Student: The target is a carrier domain-containing protein from Stappiaceae, with this sequence: MNIELQERAVELSWLINWFREQNPTLASLADDDMESADFFAAEYIDSFGVIMLIEAAEQEFGIKFDEDDFQNRTFSKVSGLADIIRDKRTP

The starting minibinder is: NNSSASGGDARELEALEDERYDLLAVEFKTIFKAKDLFQDLRAVFRAGGTTSTPRGAYLTEQIKKYYAEAEELSRRAHAVYRKMEAVRARMQ

Computed backbone of the complex, before any changes:
């Protein structure tokens, strides 16, 4: 695995595992299917889960989200959220 | 040569997408408010308080209200998504 894939994979892999921990029905989905999924539409988590996701990601990656981070419409996809986390980590 | 029906579906889909993301934007504002209240409640617990103290009870009720608001926005956004799926099915 090259360095670029490892860096991208860290945020993405963490999100995929986190969603599976919250919702065991996701255990049978392929990582590629989860990566491209709109996790709001697919109901991976509820509104409490979104609060927990924000707090967990902030703690895990040492970042702080703000409302503006979620104006990019890709945020509702797992891959888009991973990109937002990566951007917050690398100013 | 009937492109107006297809153009109507495309415009409807775009409007539904805008509506969905407007709802999600409001939901996120609500979520950030609830998150701040959770941090305040943790401070009450660190100070030895409980959800039965006046401040603990107030924070708990406010969290419940923002939660209910966020859940309603989520339900509305999901309903819009279902309409988008119906429009997409017609376009096939």
């Amino acid at each position: 695995m090259n360095i670029e894939l490892q860096e991208r994979a860290v945020e993405l892999s963490w999100l995929i595992n986190w969603f599976r921990e919250q919702n065991p029905t996701l255990a049978s989905l392929a990582d590629d299917d989860m990566e491209s999924a709109d996790f709001f539409a697919a109901e991976y988590i509820d509104s409490f889960g979104v609060i927990m996701l924000i707090e967990a990601a902030e703690q895990e990656f040492g970042i702080k989200f703000d409302e503006d981070d979620f104006q990019n419409r890709t945020f509702s996809k797992v891959s888009g959220l991973a990109d937002i986390i990566r951007d917050k980590r690398t100013p | 040569n009937n492109s107006s029906a297809s153009g109507g579906d495309a415009r409807e889909l775009e409007a539904l997408e805008d509506e969905r993301y407007d709802l999600l934007a409001v939901e996120f504002k609500t979520i950030f408010k609830a998150k701040d209240l959770f941090q305040d409640l943790r401070a009450v617990f660190r100070a030895g308080g409980t959800t039965s103290t006046p401040r603990g009870a107030y924070l708990t009720e406010q969290i419940k209200k923002y939660y209910a608001e966020a859940e309603e926005l989520s339900r509305r956004a999901h309903a819009v998504y279902r309409k988008m799926e119906a429009v997409r099915a017609r376009m096939q």

Tutor: All structures and binding changes here come from a model's predictions for each variant, not from measurements.

Student: Does arginine in place of the binder's Glu71 reduce affinity?

Tutor: No, predicted affinity seems steady. On the second helix, either side chain only grazes target Ser47, which may be why reversing the charge matters little. The starting design remains the running best.

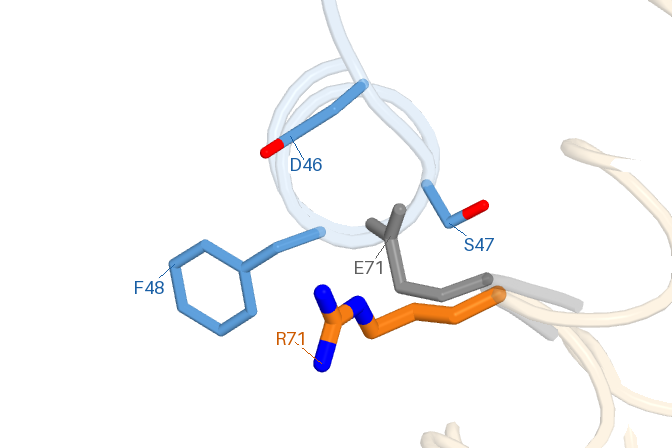
Arginine (orange) in place of Glu71 (gray), with target Asp46, Ser47 and Phe48 (blue). These views use one predicted model apiece and draw its polar contacts as dashes; the discussion ignores those that don't recur across predictions.

Student: Is binding preserved, improved or reduced with isoleucine in place of Arg20?

Tutor: Greatly reduced, the model predicts. This first-helix arginine forms a salt bridge with target Asp38, whereas isoleucine just brushes target Ala41. Binder Tyr21 and Leu24 also lose target Phe75. Despite gains elsewhere, leaving the acid without a polar partner probably hurts.

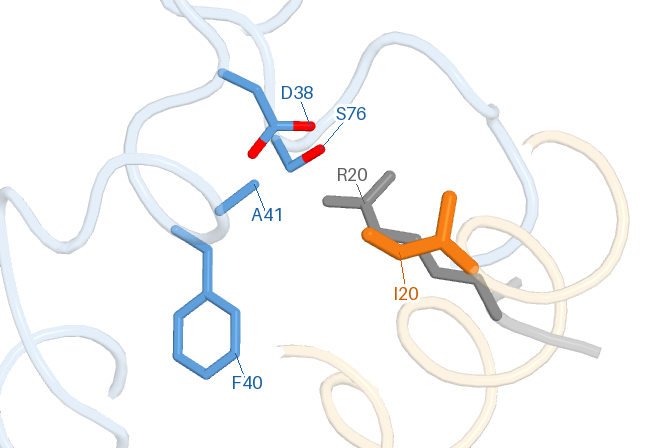
Isoleucine in place of Arg20, near target Asp38, Phe40 and Ala41.

Student: Does methionine in place of Leu24 tighten or loosen the modelled complex?

Tutor: Neither. Both first-helix side chains rest against target Phe40 and Phe75, so one flexible hydrophobic residue apparently substitutes for another. Leucine stays.

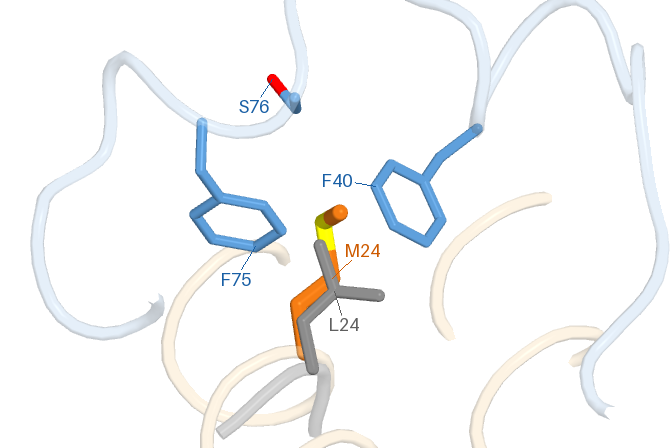
Methionine in place of Leu24, near target Phe40 and Phe75.

Student: Can I order methionine in place of Tyr21 without worrying about losing binding?

Tutor: No, predicted binding drops. Methionine still lies against target Arg73 and Phe75, but loses this first-helix tyrosine's hydrogen bonds to target Ser76 and the Arg73 backbone. Those bonds seem to matter in the starting design.

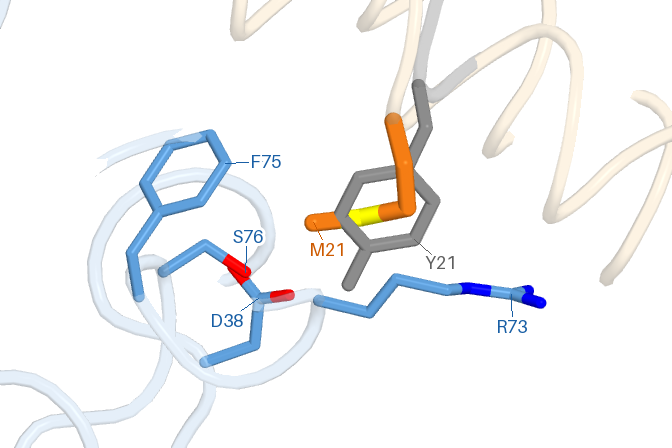
Methionine in place of Tyr21, near target Arg73, Phe75 and Ser76.

Student: What do you predict for target engagement with proline in place of Lys35?

Tutor: Probably weaker engagement. Lysine lies along target Ile54 and Glu55 and pairs with Glu58; proline keeps only Glu55. The lost salt bridge may contribute, as may distortion of the first helix, since proline lacks a backbone hydrogen to donate.

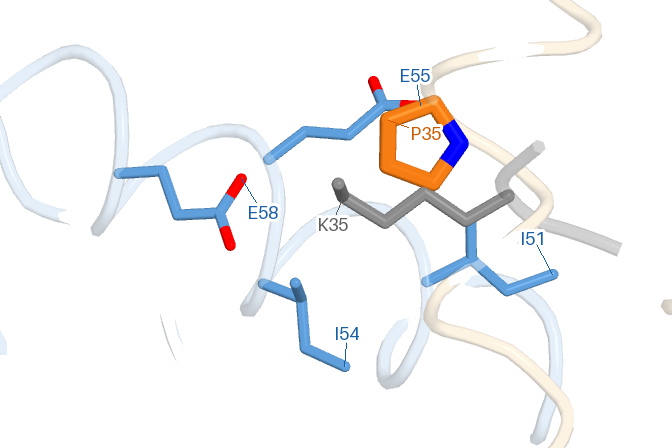
Proline in place of Lys35, near target Ile54, Glu55 and Glu58.

Student: How would tyrosine in place of Phe28 change engagement?

Tutor: It weakens predicted engagement. Phenylalanine reaches from the first helix to target Phe40, Val50, Phe70 and Phe75. Tyrosine loses Phe40, and binder Tyr21 and Leu24 lose Phe75. The added hydroxyl likely fits poorly in such hydrophobic surroundings.

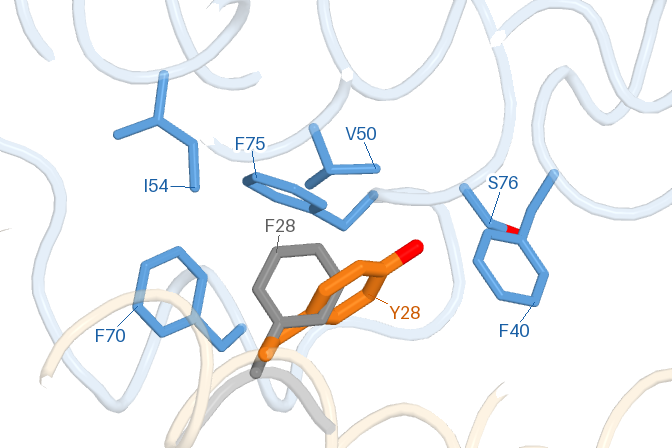
Tyrosine in place of Phe28, near target Phe40, Val50, Phe70 and Phe75.

Student: Does serine in place of Phe32 reduce affinity?

Tutor: No, predicted affinity rises sharply, making this the running best. Phenylalanine contacts target Ile54, Phe65, Asp66 and Phe70, while serine keeps only Phe70. However, binder Lys29 gains a salt bridge with target Glu67, Ala25 reaches target Gln71, and Phe28 trades target Phe40 for Ser76. Perhaps removing the bulky ring lets the first helix settle better, even though binder Tyr21 and Leu24 lose target Phe75.

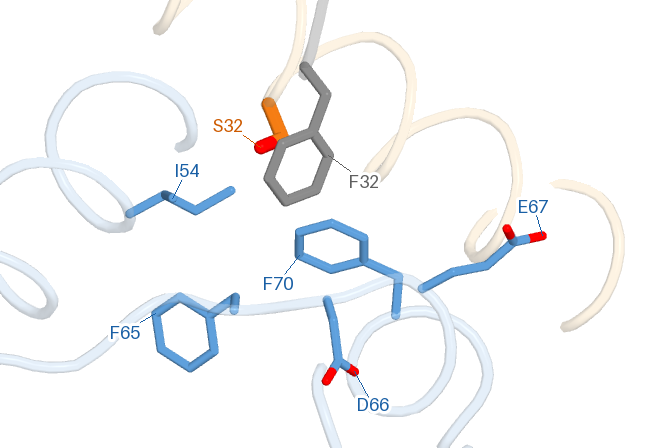
Serine in place of Phe32, near target Ile54, Phe65, Asp66 and Phe70.

Student: With Ser32 carried forward, is binding preserved, improved or reduced by lysine in place of His78?

Tutor: Reduced, in the prediction. This second-helix histidine sits against target Phe40, whereas lysine scarcely reaches Phe40 or Glu43. Binder Gln39 also loses its hydrogen bond to target Glu55. A charged tip seems a poor substitute for close packing here.

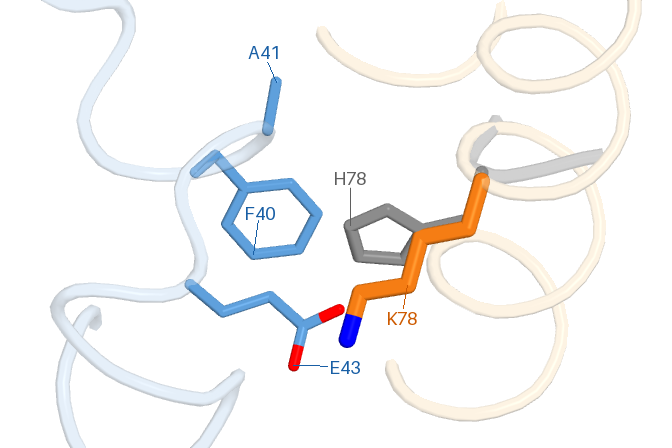
Lysine in place of His78, near target Phe40 and Glu43.

Student: Does phenylalanine in place of Asp18 tighten or loosen the modelled complex?

Tutor: It loosens it. This first-helix aspartate forms a salt bridge with target Arg73. The ring can lie against that arginine, but apparently cannot make up for the lost charge pairing.

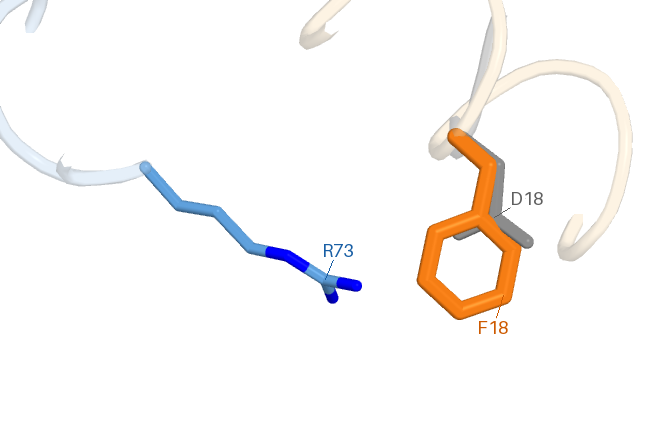
Phenylalanine in place of Asp18, near target Arg73.

Student: Can I order leucine in place of Tyr81 without risking binding?

Tutor: Yes, binding is expected to hold steady. Either residue touches target Ala41 from the second helix, suggesting that this small contact needs no aromatic ring. The running best keeps tyrosine.

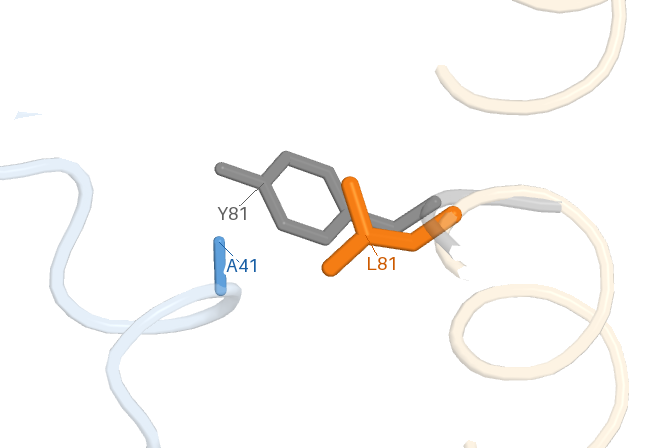
Leucine in place of Tyr81, near target Ala41.

Student: What consequence do you predict for tyrosine in place of Arg20?

Tutor: Probably stronger engagement, so this becomes the running best. The salt bridge to target Asp38 becomes a hydrogen bond, and the ring meets target Phe40, as binder Ser74 and Ala77 now do too. Unlike isoleucine, tyrosine seems to satisfy both the acid and its aromatic neighbour.

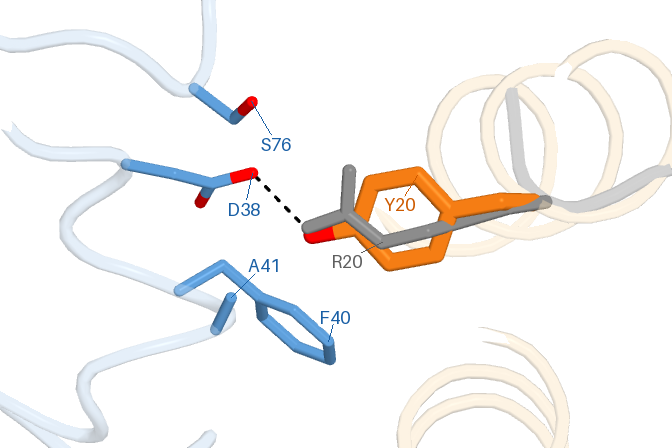
Tyrosine in place of Arg20, near target Asp38 and Phe40.

Student: With Tyr20 included, how would valine in place of Thr51 change engagement?

Tutor: It leaves predicted engagement unchanged. This binder loop position makes no lasting contact with the target as either residue, so threonine stays.

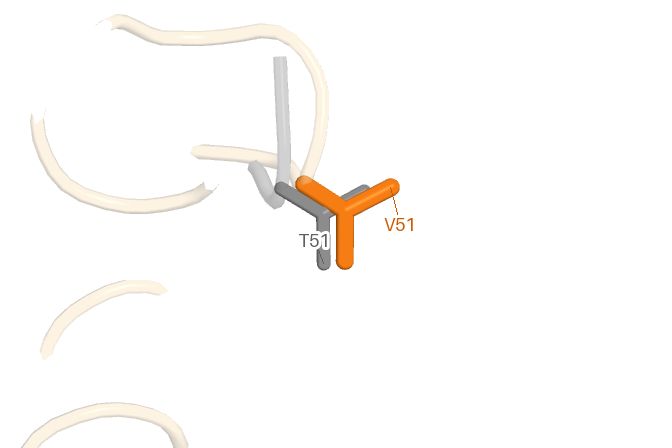
Valine in place of Thr51, with no target residue close enough to show.

Student: In the running best, does arginine in place of Glu71 reduce affinity?

Tutor: No, computed affinity again seems steady. Glutamate now hydrogen-bonds to target Ser47, which arginine only skims. Binder Ser74 picks up a bond to Ser47, possibly compensating. Glutamate stays.

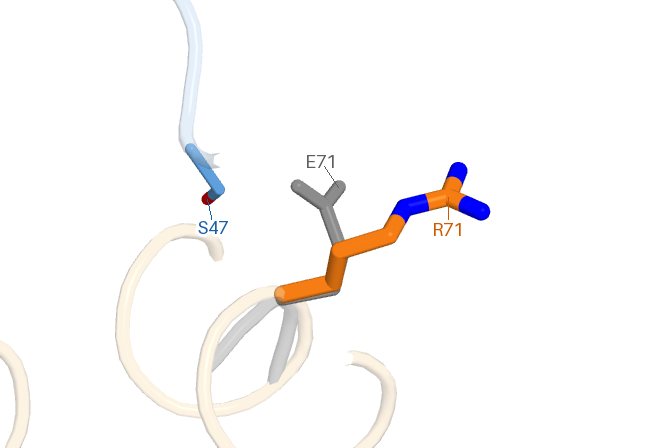
Arginine in place of Glu71, near target Ser47.

Student: Is binding preserved, improved or reduced with tyrosine in place of Glu27?

Tutor: Improved, according to the model, and this becomes the running best. Tyrosine keeps this first-helix position's contact with target Phe40 and hydrogen bond to Ser47, and adds Val50. Binder Phe28 also gains target Phe39, while binder Tyr67 gains target Ile51 and a bond to the Phe48 backbone. A ring with a polar tip appears to suit this largely hydrophobic patch.

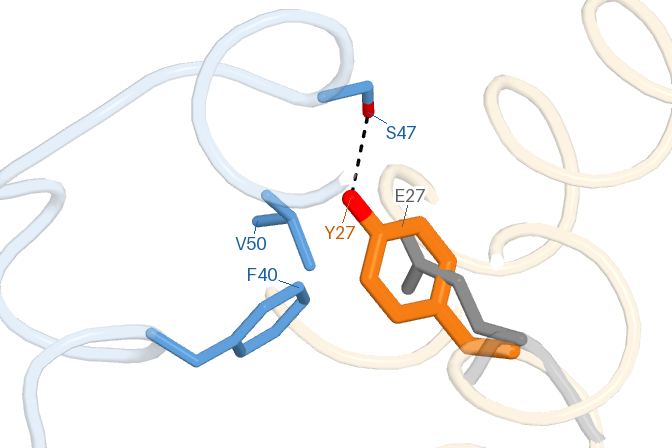
Tyrosine in place of Glu27, near target Phe40, Ser47 and Val50.

Student: Keeping Tyr27, does asparagine in place of Ser32 tighten or loosen the modelled complex?

Tutor: Neither. Both touch target Phe70, although binder Ile31 slips away from target Ser47 and Val50. Serine stays, but another fairly small polar residue seems acceptable.

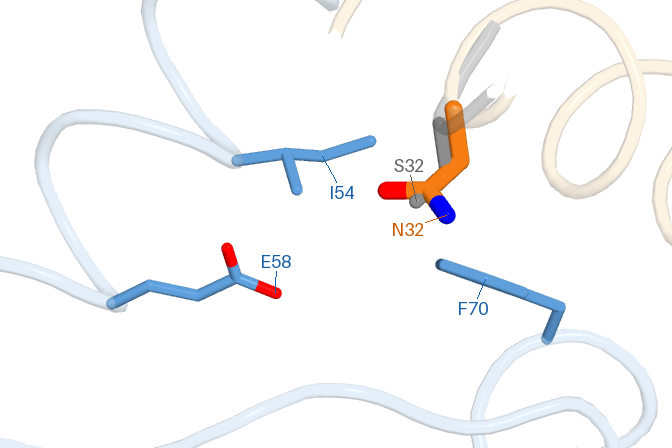
Asparagine in place of Ser32, near target Ile54, Glu58 and Phe70.

Student: Can I order methionine in place of His78 without worrying about binding?

Tutor: Yes, predicted binding holds. Methionine gives up histidine's hydrogen bond to the target's Phe40 backbone, but keeps contact with Phe40 and Glu43 and adds Ala41. Set beside lysine, this suggests packing matters more than that bond. Histidine stays.

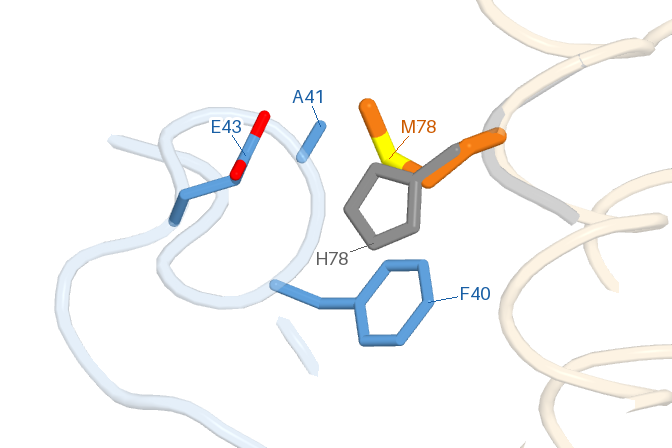
Methionine in place of His78, near target Phe40, Ala41 and Glu43.

Student: What do you predict for proline in place of Tyr21?

Tutor: Probably no change in engagement. Tyrosine now touches target Arg73 and hydrogen-bonds to Lys77. Proline keeps only Arg73, and binder Ile31 loses target Ser47 and Val50. The contacts don't explain why a helix-breaking residue is tolerated. The mutation is not kept.

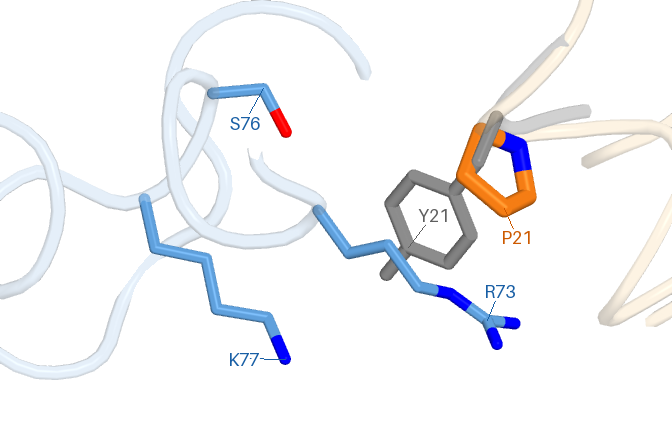
Proline in place of Tyr21, near target Arg73 and Lys77.

Student: How would methionine in place of Tyr21 change engagement in the running best?

Tutor: It leaves predicted engagement unchanged, so tyrosine stays. Like proline, methionine keeps target Arg73 and loses Lys77, with the same losses at binder Ile31. This mutation hurt the starting design, but tyrosine's bonds to target Ser76 and the Arg73 backbone are already gone here, so there may be less to lose.

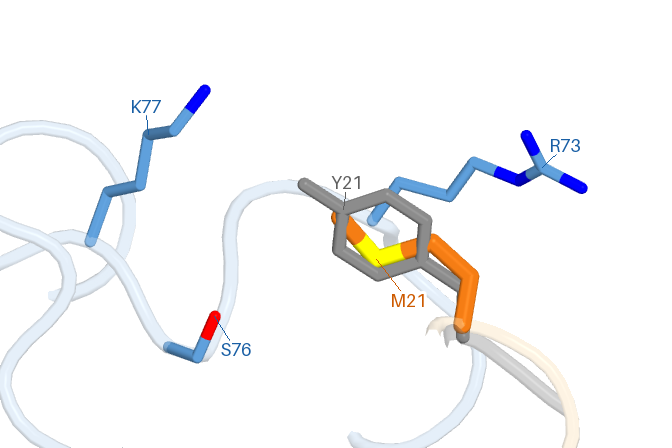
Methionine in place of Tyr21, near target Arg73, Ser76 and Lys77.

Student: Which design is best overall?

Tutor: The one carrying Tyr20, Tyr27 and Ser32. It is predicted to bind far better than the start, with a confidently modelled interface. Its sequence is: NNSSASGGDARELEALEDEYYDLLAVYFKTISKAKDLFQDLRAVFRAGGTTSTPRGAYLTEQIKKYYAEAEELSRRAHAVYRKMEAVRARMQ

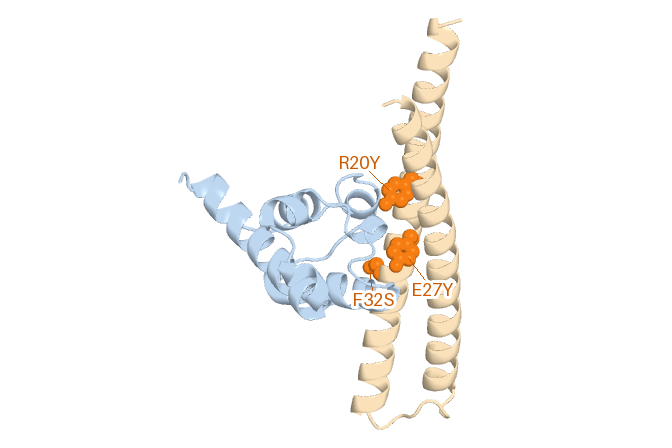
The final complex, with the target pale blue, the binder pale orange and the changed side chains as orange spheres.

Student: What does this target want from a binder?

Tutor: The predictions favor a first helix that lays hydrophobic side chains on the target's nonpolar patch: phenylalanine at binder position 28, and leucine or methionine at 24. Binder Ile31, Phe38 and Tyr67 cover target Ile51, though none was varied. Tyrosines at 20 and 27 suit the borders, touching target Phe40 while hydrogen-bonding to target Asp38 and Ser47. Position 32 does best small and polar, and 78 with histidine or methionine against target Phe40.

The predictions also favor keeping binder Asp18 paired with target Arg73, and binder Lys35 with target Glu58. Binder positions 51, 71 and 81 tolerate the changes tried, as does 21 in the later designs. They disfavor phenylalanine at 18 or 32, isoleucine at 20, a hydroxyl on the ring at 28, proline at 35 and lysine at 78.